Mutating a minibinder against a C-type lectin domain-containing protein

The target is a C-type lectin domain-containing protein from the melanogaster group.

Target sequence: MLRYSVVIIHVLLISSCYGYGGNKGSHDEWRNTTVAIRSQIPSKKNEFPPPKFELIGERYFYIERSVEQNWTTAATTCRQMGGYLASIRSEEELRAISMKVNDYTCYYLGMNDHEVRGNFVSLASGRPAALMWTQNEPDYIPGGESCVAIYNDSEKGMMMVPCSNESNFICQADVET

Starting binder sequence: MSAIEKEFEKVLAEAKKSKDPEIQKLVKEVEEQLKILRKLGDPNKILNAMFFFTKKVKRVEKR

Folding the sequences together gives this model.
Amino acid sequence: MLRYSVVIIHVLLISSCYGYGGNKGSHDEWRNTTVAIRSQIPSKKNEFPPPKFELIGERYFYIERSVEQNWTTAATTCRQMGGYLASIRSEEELRAISMKVNDYTCYYLGMNDHEVRGNFVSLASGRPAALMWTQNEPDYIPGGESCVAIYNDSEKGMMMVPCSNESNFICQADVET
Amino acid sequence: MSAIEKEFEKVLAEAKKSKDPEIQKLVKEVEEQLKILRKLGDPNKILNAMFFFTKKVKRVEKR
Repeated sequence: MLRYSVVIIHVLLISSCYGYGGNKGSHDEWRNTTVAIRSQIPSKKNEFPPPKFELIGERYFYIERSVEQNWTTAATTCRQMGGYLASIRSEEELRAISMKVNDYTCYYLGMNDHEVRGNFVSLASGRPAALMWTQNEPDYIPGGESCVAIYNDSEKGMMMVPCSNESNFICQADVET
Repeated sequence: MSAIEKEFEKVLAEAKKSKDPEIQKLVKEVEEQLKILRKLGDPNKILNAMFFFTKKVKRVEKR
């Protein structure tokens, strides 16, 4: 009797954590991941821009050119550095960033639709994200989770890549974009 | 061999036969980049280069 009650409670709790019973458990996992990332406290609150961030256009960014991490780990690294995975807010900003990154190199960004597919938001602010897609994007990864990145070749813009790939990444200093 | 590498080898073999100038440019670029990256021993950048080549060839073929 009690064992059946516990099973029912666990199923209901799992459904609440993973959504509405019968679909996208990964959406609830991503919501929990986003909350965990955004809840992290930077080590130095009175330091702006945080160390290693540089002015590009009108905002401060950190371009990680050496360390390669999956998307969630990169997001955590940006938080530890006092920022967030970057949301690029305009084509002008994309061009300025592209001039400072390595050619033929992949950089994760913070814009994502992990909570609601098709609804892209900034990891930092949670507000609607600007997207500057290359042609035929967003092209979701079959059988896996899709993350937004730039790959700095002759075509400037954003593309979907597997979130599990280890890649360079870009942080922003501000929380408002 | 990873799934990215398997798909890349398949797409590269077919792309080399293509008469499309844009595909030939993509082939030249990826082969030049892989030569550099293999000498440096950078496996994640190698996989990324393979992934983006495959993605871009498939995009051209859809047009």

All structures and binding changes described here are computed predictions, not laboratory measurements.

Round 1. The binder's Phe51, in helix 3, rests against target Ile141, Val161 and Pro162. Does p.Phe51Lys damage the modelled interface? Result: Yes, predicted binding suffers badly, and the starting sequence remains the working design. The variant has no reliably predicted placement on the target. A charged lysine is probably a poor substitute for an aromatic ring on this nonpolar patch.

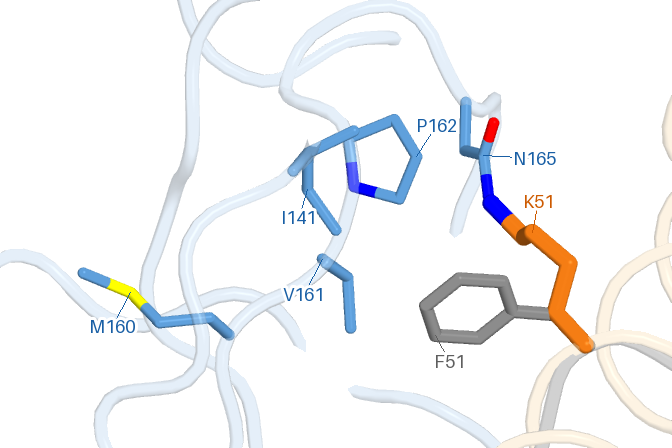
p.Phe51Lys overlaid on the earlier pose near target Ile141, Val161 and Pro162, with the old side chain gray, the new one orange and target residues blue. Only one of the repeated predictions is pictured each time, with dashes for its possible hydrogen bonds; the text follows the consensus of the predictions, so the two can differ.

Round 2. Binder Ala3, in helix 1, makes no lasting contact with the target. For predicted binding, is p.Ala3Glu an improvement or a regression? Result: Neither; it performs on par and is not kept. Glu3 also stays clear of the target, which probably explains why the added charge matters little.

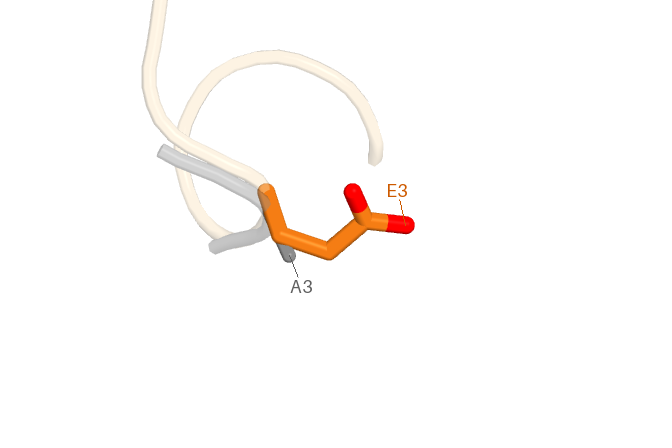
p.Ala3Glu, with no target residue near enough to draw.

Round 3. Binder Asn44, in helix 3, hydrogen-bonds to target Glu68 and Glu166. Would you expect p.Asn44Gln to destabilise the complex? Result: Yes, the complex is predicted to be less stable, so Asn44 stays. Gln44 touches both glutamates but hydrogen-bonds only to the backbone of Glu166, and binder Lys56 loses its salt bridge to target Glu155. The extra methylene may carry the amide past its best position.

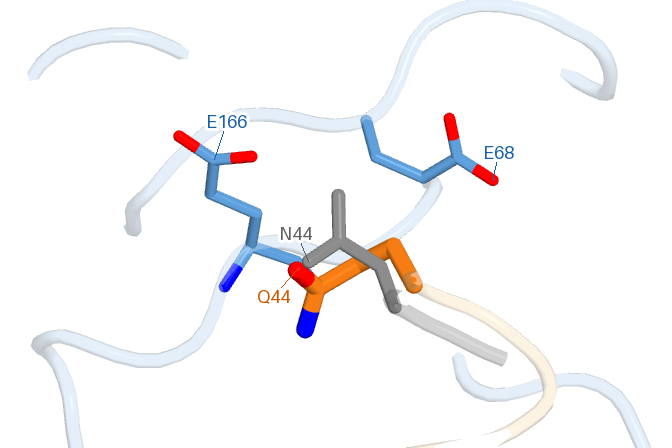
p.Asn44Gln beside target Glu68 and Glu166.

Round 4. Binder Arg59, in helix 3, lies against target Gln135 and Asn136 and forms a salt bridge with Glu155. Does p.Arg59Tyr harm the modelled interface? Result: Yes, predicted binding falls sharply, and the mutation is dropped. No dependable bound arrangement emerges. Tyrosine lacks arginine's flexibility and positive charge, which probably suit this polar, acidic site.

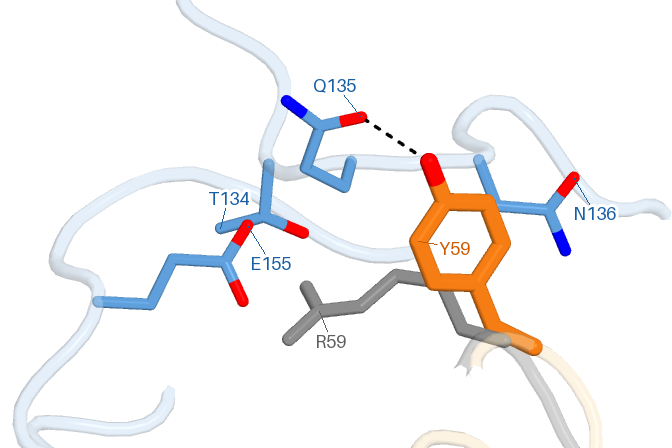
p.Arg59Tyr among target Thr134, Gln135, Asn136 and Glu155.

Round 5. Binder Phe52, in helix 3, nestles against target Cys106, Tyr151, Met159 and Val161. Is p.Phe52Gly a step forward or back from the working design? Result: A large step back in predicted binding, so Phe52 stays. The binder's position becomes uncertain. Glycine removes the ring covering this hydrophobic surface and may also loosen the helix.

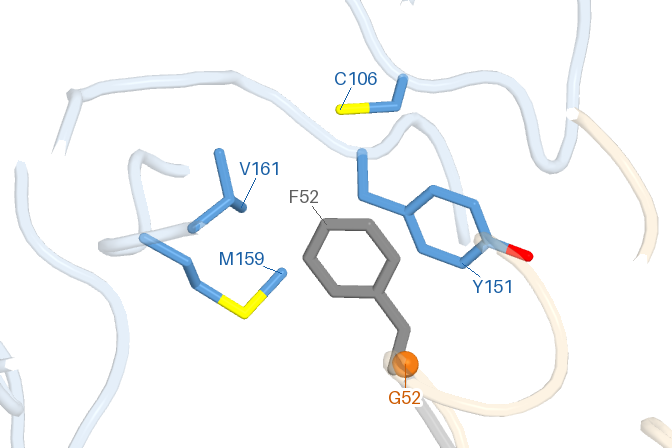
p.Phe52Gly overlaid on the earlier pose, with target Cys106, Tyr151, Met159 and Val161.

Round 6. Binder Glu9, in helix 1, has no stable target contact, while binder Asp42, in a loop, sits near the like-charged target Glu68. Would you expect p.Glu9Leu + p.Asp42Ser to destabilise the complex? Result: No, the complex is predicted to be much more stable, and this becomes the working design. Neither new residue holds a target contact, but binder Asn48 gains a hydrogen bond to target Asn165. The binder may sit a little differently, though the contacts leave the size of the gain unexplained and neither mutation can be credited alone.

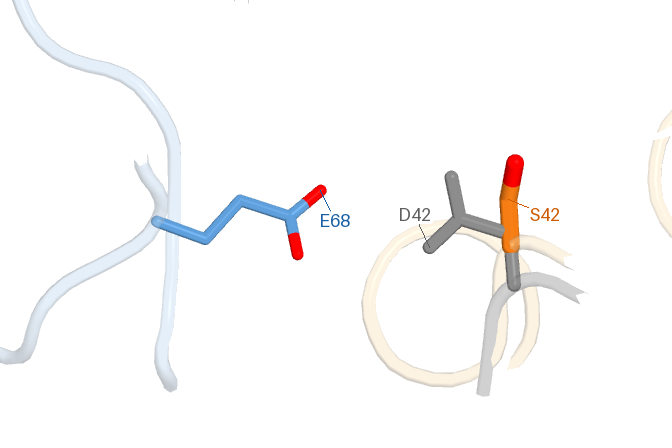
p.Asp42Ser near target Glu68.

Round 7. Binder Lys56, in helix 3, forms salt bridges with target Asp153 and Glu155 and touches Met159; the binder's terminal Arg63 hydrogen-bonds to target Gln135. Does p.Lys56His + p.Arg63Gln damage the modelled interface? Result: Yes, predicted binding suffers heavily, and the pair is discarded. His56 still touches Met159 but offers only a hydrogen bond to Asp153, while Gln63 just grazes Gln135. Replacing lysine with a shorter, mostly neutral side chain between acids is a plausible cause, though the mutations are not separated.

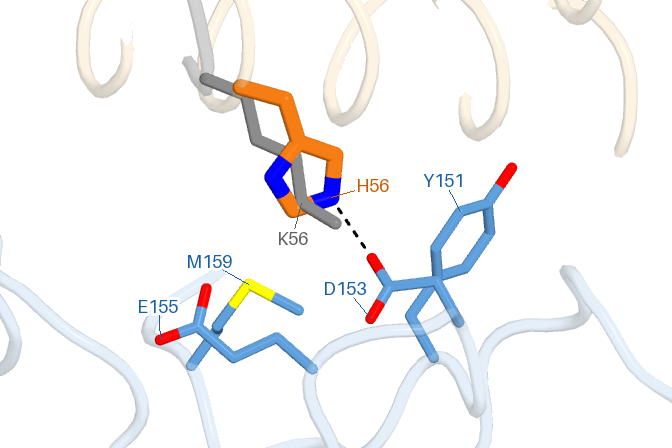
p.Lys56His with target Tyr151, Asp153, Glu155 and Met159.

Round 8. Binder Leu47 belongs to helix 3 but does not consistently touch the target. Is p.Leu47Ile an improvement or a regression? Result: An improvement in predicted binding, and Ile47 joins the working design. It makes no consistent target contact either, so the contacts do not explain the gain. A change in the binder's own packing is one possibility.

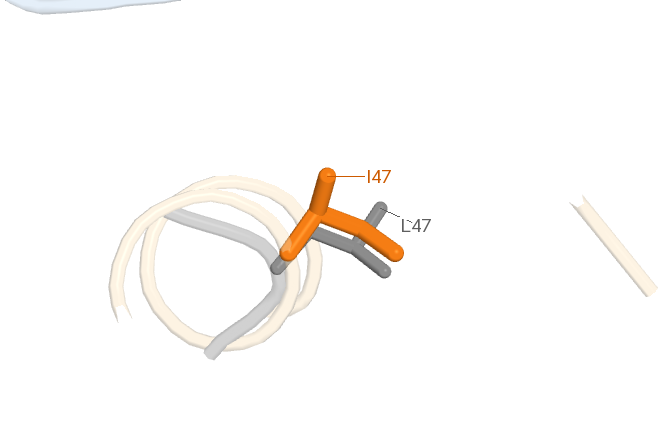
p.Leu47Ile, with no target residue within drawing range.

Round 9. Binder Ala3 still lies away from the interface. Would you expect p.Ala3Glu to destabilise the complex in the current working design? Result: No, predicted stability stays about the same, and Ala3 is retained. Glu3 again finds no lasting partner on the target, in agreement with round 2.

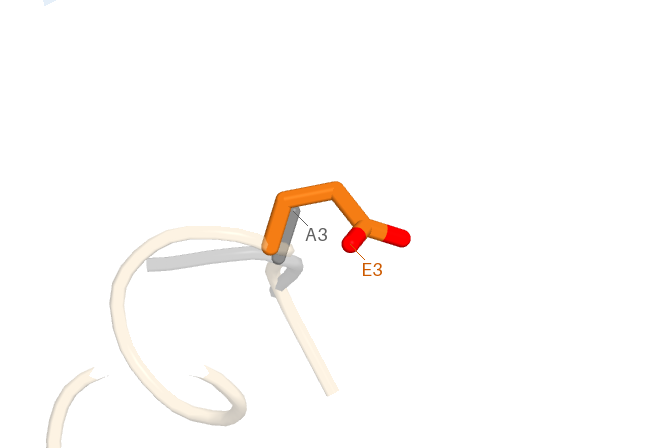
p.Ala3Glu, with no target residue close by.

Round 10. Binder Arg63 now only brushes target Gln135. Does p.Arg63Lys harm the modelled interface? Result: No, predicted binding holds, and the working design is unchanged. Lys63 makes the same faint contact, although binder Lys56 stops touching target Met159. Exchanging positive residues at the interface's edge probably disturbs little.

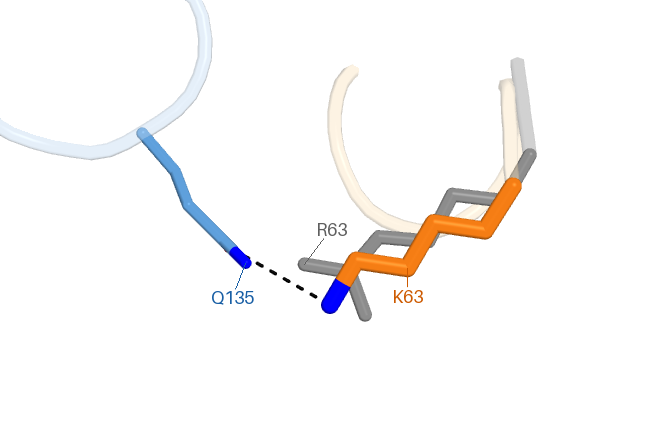
p.Arg63Lys beside target Gln135.

Round 11. Binder Lys55, in helix 3, forms salt bridges with target Glu137 and Asp139 and hydrogen-bonds to the backbone of Asp139 and Met160. Is p.Lys55Glu a gain or a loss for predicted binding? Result: A loss, so Lys55 stays. The binder adopts a different pose, in which Glu55 has no persistent target contact. Glutamate is probably repelled by the acids, and it cannot donate hydrogen bonds to backbone carbonyls as lysine can.

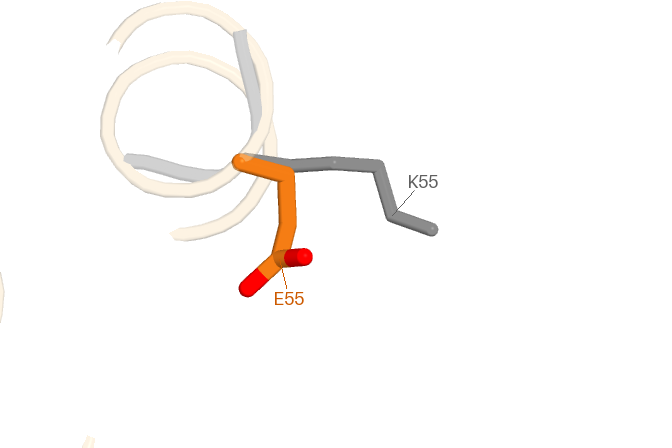
p.Lys55Glu with the old binder overlaid on the new pose and no target residue near enough to draw.

Round 12. Binder Lys45, in helix 3, makes a salt bridge with target Glu68 and a hydrogen bond with Asn168. Would you expect p.Lys45Tyr to destabilise the complex? Result: Yes, the complex is predicted to be far less stable, and the mutation is rejected. Tyr45 finds no firm contact, the binder shifts, and its Asn48 lets go of target Cys106 and Glu166. New contacts, including a salt bridge from binder Lys58 to target Asp139, do not compensate. The lysine's charge probably anchors this end of the helix.

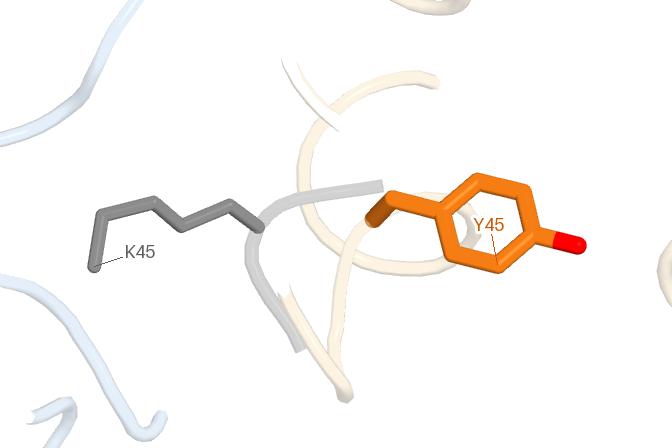
p.Lys45Tyr with the old binder superimposed on the new pose and no target residue in range.

Round 13. Binder Phe51 still covers target Ile141, Val161 and Pro162. Does p.Phe51Val damage the modelled interface? Result: Yes, predicted binding drops steeply, and Phe51 stays. Val51 reaches Ile141 and Pro162 but misses Val161. The binder moves, bringing its Ile4 onto the same patch and pulling its Asn44 off target Glu68. Together with round 1, this suggests that the position needs bulk as well as hydrophobicity.

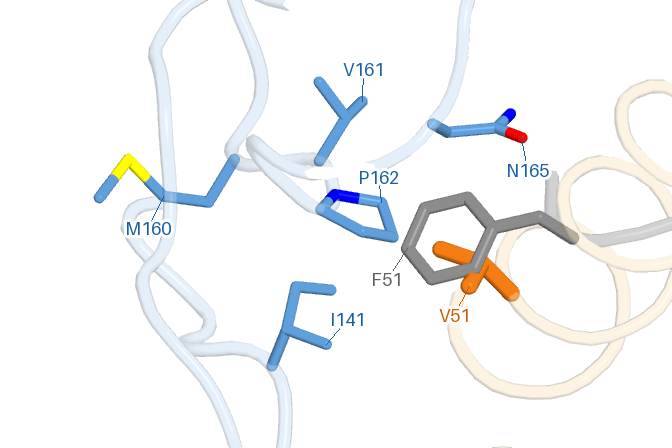
p.Phe51Val near target Ile141, Val161 and Pro162.

Round 14. Binder Ala49, in helix 3, makes only glancing contact with target Tyr151. Is p.Ala49Leu an improvement or a regression? Result: An improvement in predicted binding, and Leu49 enters the working design. It lightly touches both Tyr104 and Tyr151 on the target. The larger nonpolar side chain may fill space beside these rings, although such faint contacts make the explanation tentative.

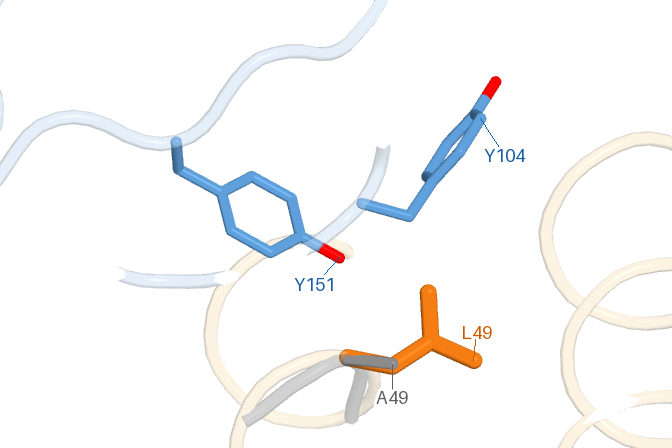
p.Ala49Leu beside target Tyr104 and Tyr151.

Round 15. Binder Asn48, in helix 3, rests on target Cys106 and hydrogen-bonds to Asn165 and the backbone of Glu166; binder Arg63 skims target Gln135. Would you expect p.Asn48Thr + p.Arg63His to destabilise the complex? Result: Yes, predicted stability falls greatly, and neither mutation is kept. Thr48 trades the asparagine's contacts for packing against target Tyr151. His63 hydrogen-bonds to Gln135, while binder Lys56 loses its salt bridge to target Glu155. Losing the amide's hydrogen bonds is a likely contributor, but neither mutation is tried alone.

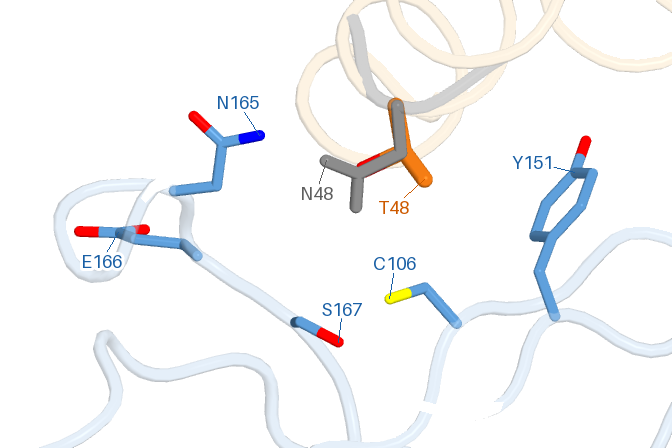
p.Asn48Thr with target Cys106, Tyr151, Asn165 and Glu166.

Round 16. Binder Glu29, in helix 2, hardly reaches target Tyr104. Binder Arg59 lies along target Gln135 and Asn136, with a hydrogen bond to the Gln135 backbone and a salt bridge to Glu155. Does p.Glu29Lys + p.Arg59Glu harm the modelled interface? Result: Yes, predicted binding suffers severely, and the pair is dropped. Lys29 settles against Tyr104, but Glu59 brings a negative charge close to Glu155. The pose shifts, and binder Phe52 leaves target Cys106 and Val161. Charge reversal at position 59 would fit round 4, though Lys29 may also contribute.

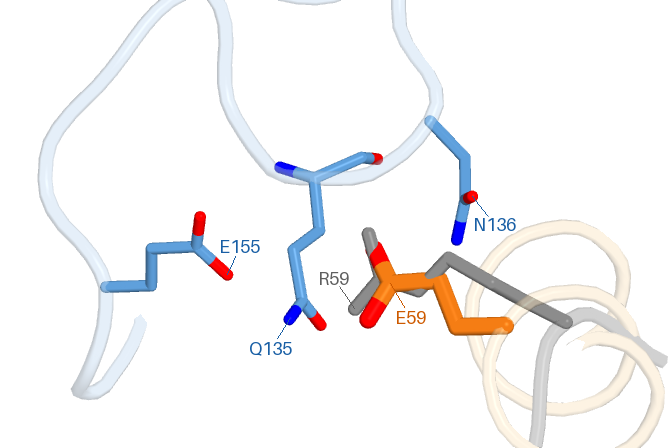
p.Arg59Glu with the old binder overlaid on the new pose, near target Gln135, Asn136 and Glu155.

Round 17. Binder Asn44 hydrogen-bonds to target Glu68 and touches Glu166; binder Lys55 pairs with target Glu137 and hydrogen-bonds to the Met160 backbone. Is p.Asn44Lys + p.Lys55Phe a step forward or back? Result: A large step back in predicted binding, so the working design stands. Lys44 forms a salt bridge with Glu68, and Phe55 lies against target Ile141, Met159, Val161 and Pro162. However, the binder shifts, and its Lys45 loses target Glu68 and Asn168. The new contacts may come at the expense of better ones, but the blame cannot be divided between the mutations.

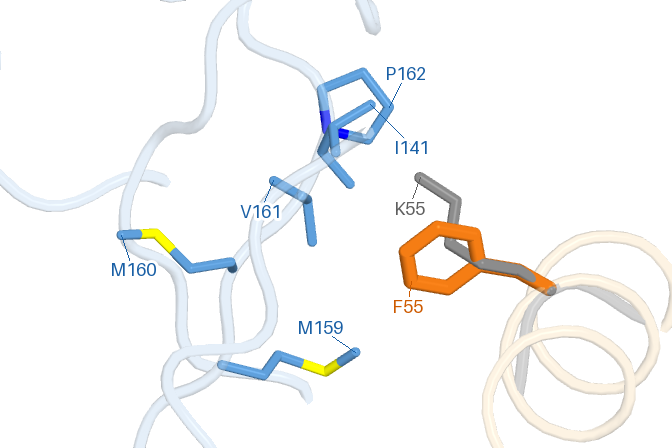
p.Lys55Phe with the old binder overlaid on the new pose, near target Ile141, Met159, Val161 and Pro162.

Round 18. Binder Ser42, in its loop, has no regular target contact. Would you expect p.Ser42Glu to destabilise the complex? Result: No, predicted stability is about the same, and Ser42 is retained. Glu42 sits near the like-charged target Glu68, while binder Lys45 gains contact with target Thr105. An acid is evidently tolerated here, which cautions against attributing the gain in round 6 simply to relief of repulsion.

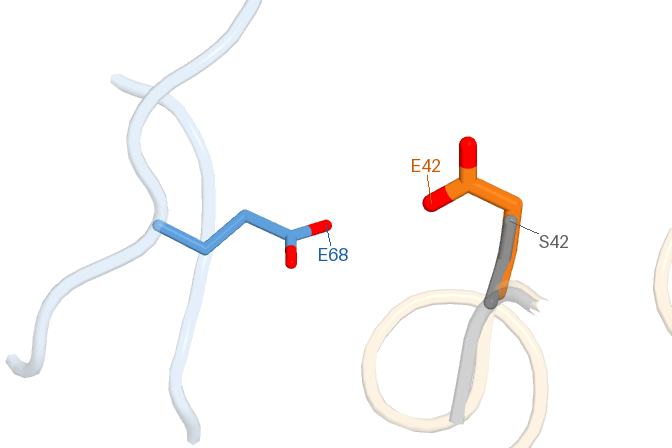
p.Ser42Glu near target Glu68.

The best design overall comes from round 14 and carries p.Glu9Leu + p.Asp42Ser + p.Leu47Ile + p.Ala49Leu. Its interface is confidently modelled, and it is predicted to bind far better than the starting binder.

Final binder sequence: MSAIEKEFLKVLAEAKKSKDPEIQKLVKEVEEQLKILRKLGSPNKIINLMFFFTKKVKRVEKR

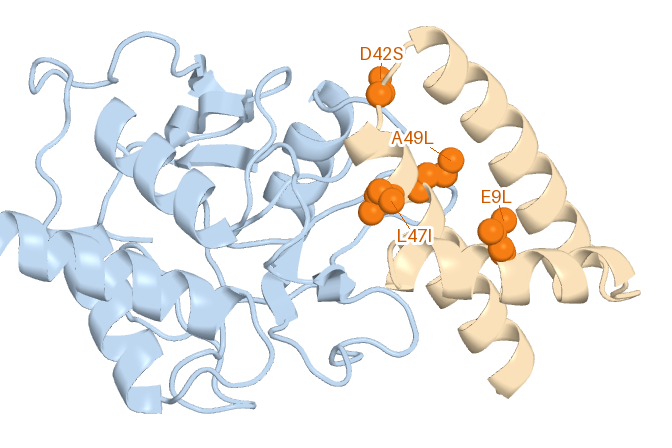
The whole final complex, with the target pale blue, the binder pale orange and the side chains that differ from the start as orange spheres.

Against this target, the predictions favor a helix with a hydrophobic centre and polar flanks. Binder positions 51 and 52 suit large aromatic side chains, with Phe51 covering target Ile141, Val161 and Pro162, and Phe52 covering Cys106, Tyr151, Met159 and Val161. Long, positive side chains meet the surrounding target acids: Lys45 pairs with Glu68, Lys55 with Glu137, Lys56 with Asp153 and Glu155, and Arg59 with Glu155. Short amides suit binder positions 44 and 48, which hydrogen-bond to target Glu68, Asn165 and Glu166. The evidence for positions 48 and 56 comes only from paired mutations.

The predictions disfavor shrinking the phenylalanines, putting a charge at position 51, lengthening Asn44, or replacing those positive residues with acidic or aromatic ones. Binder positions 3, 42 and 63 tolerate at least some substitutions. The predicted gains all come from outside the main contacts, through Ile47, Leu49 and the Leu9 and Ser42 pair, with the central binding residues left in place.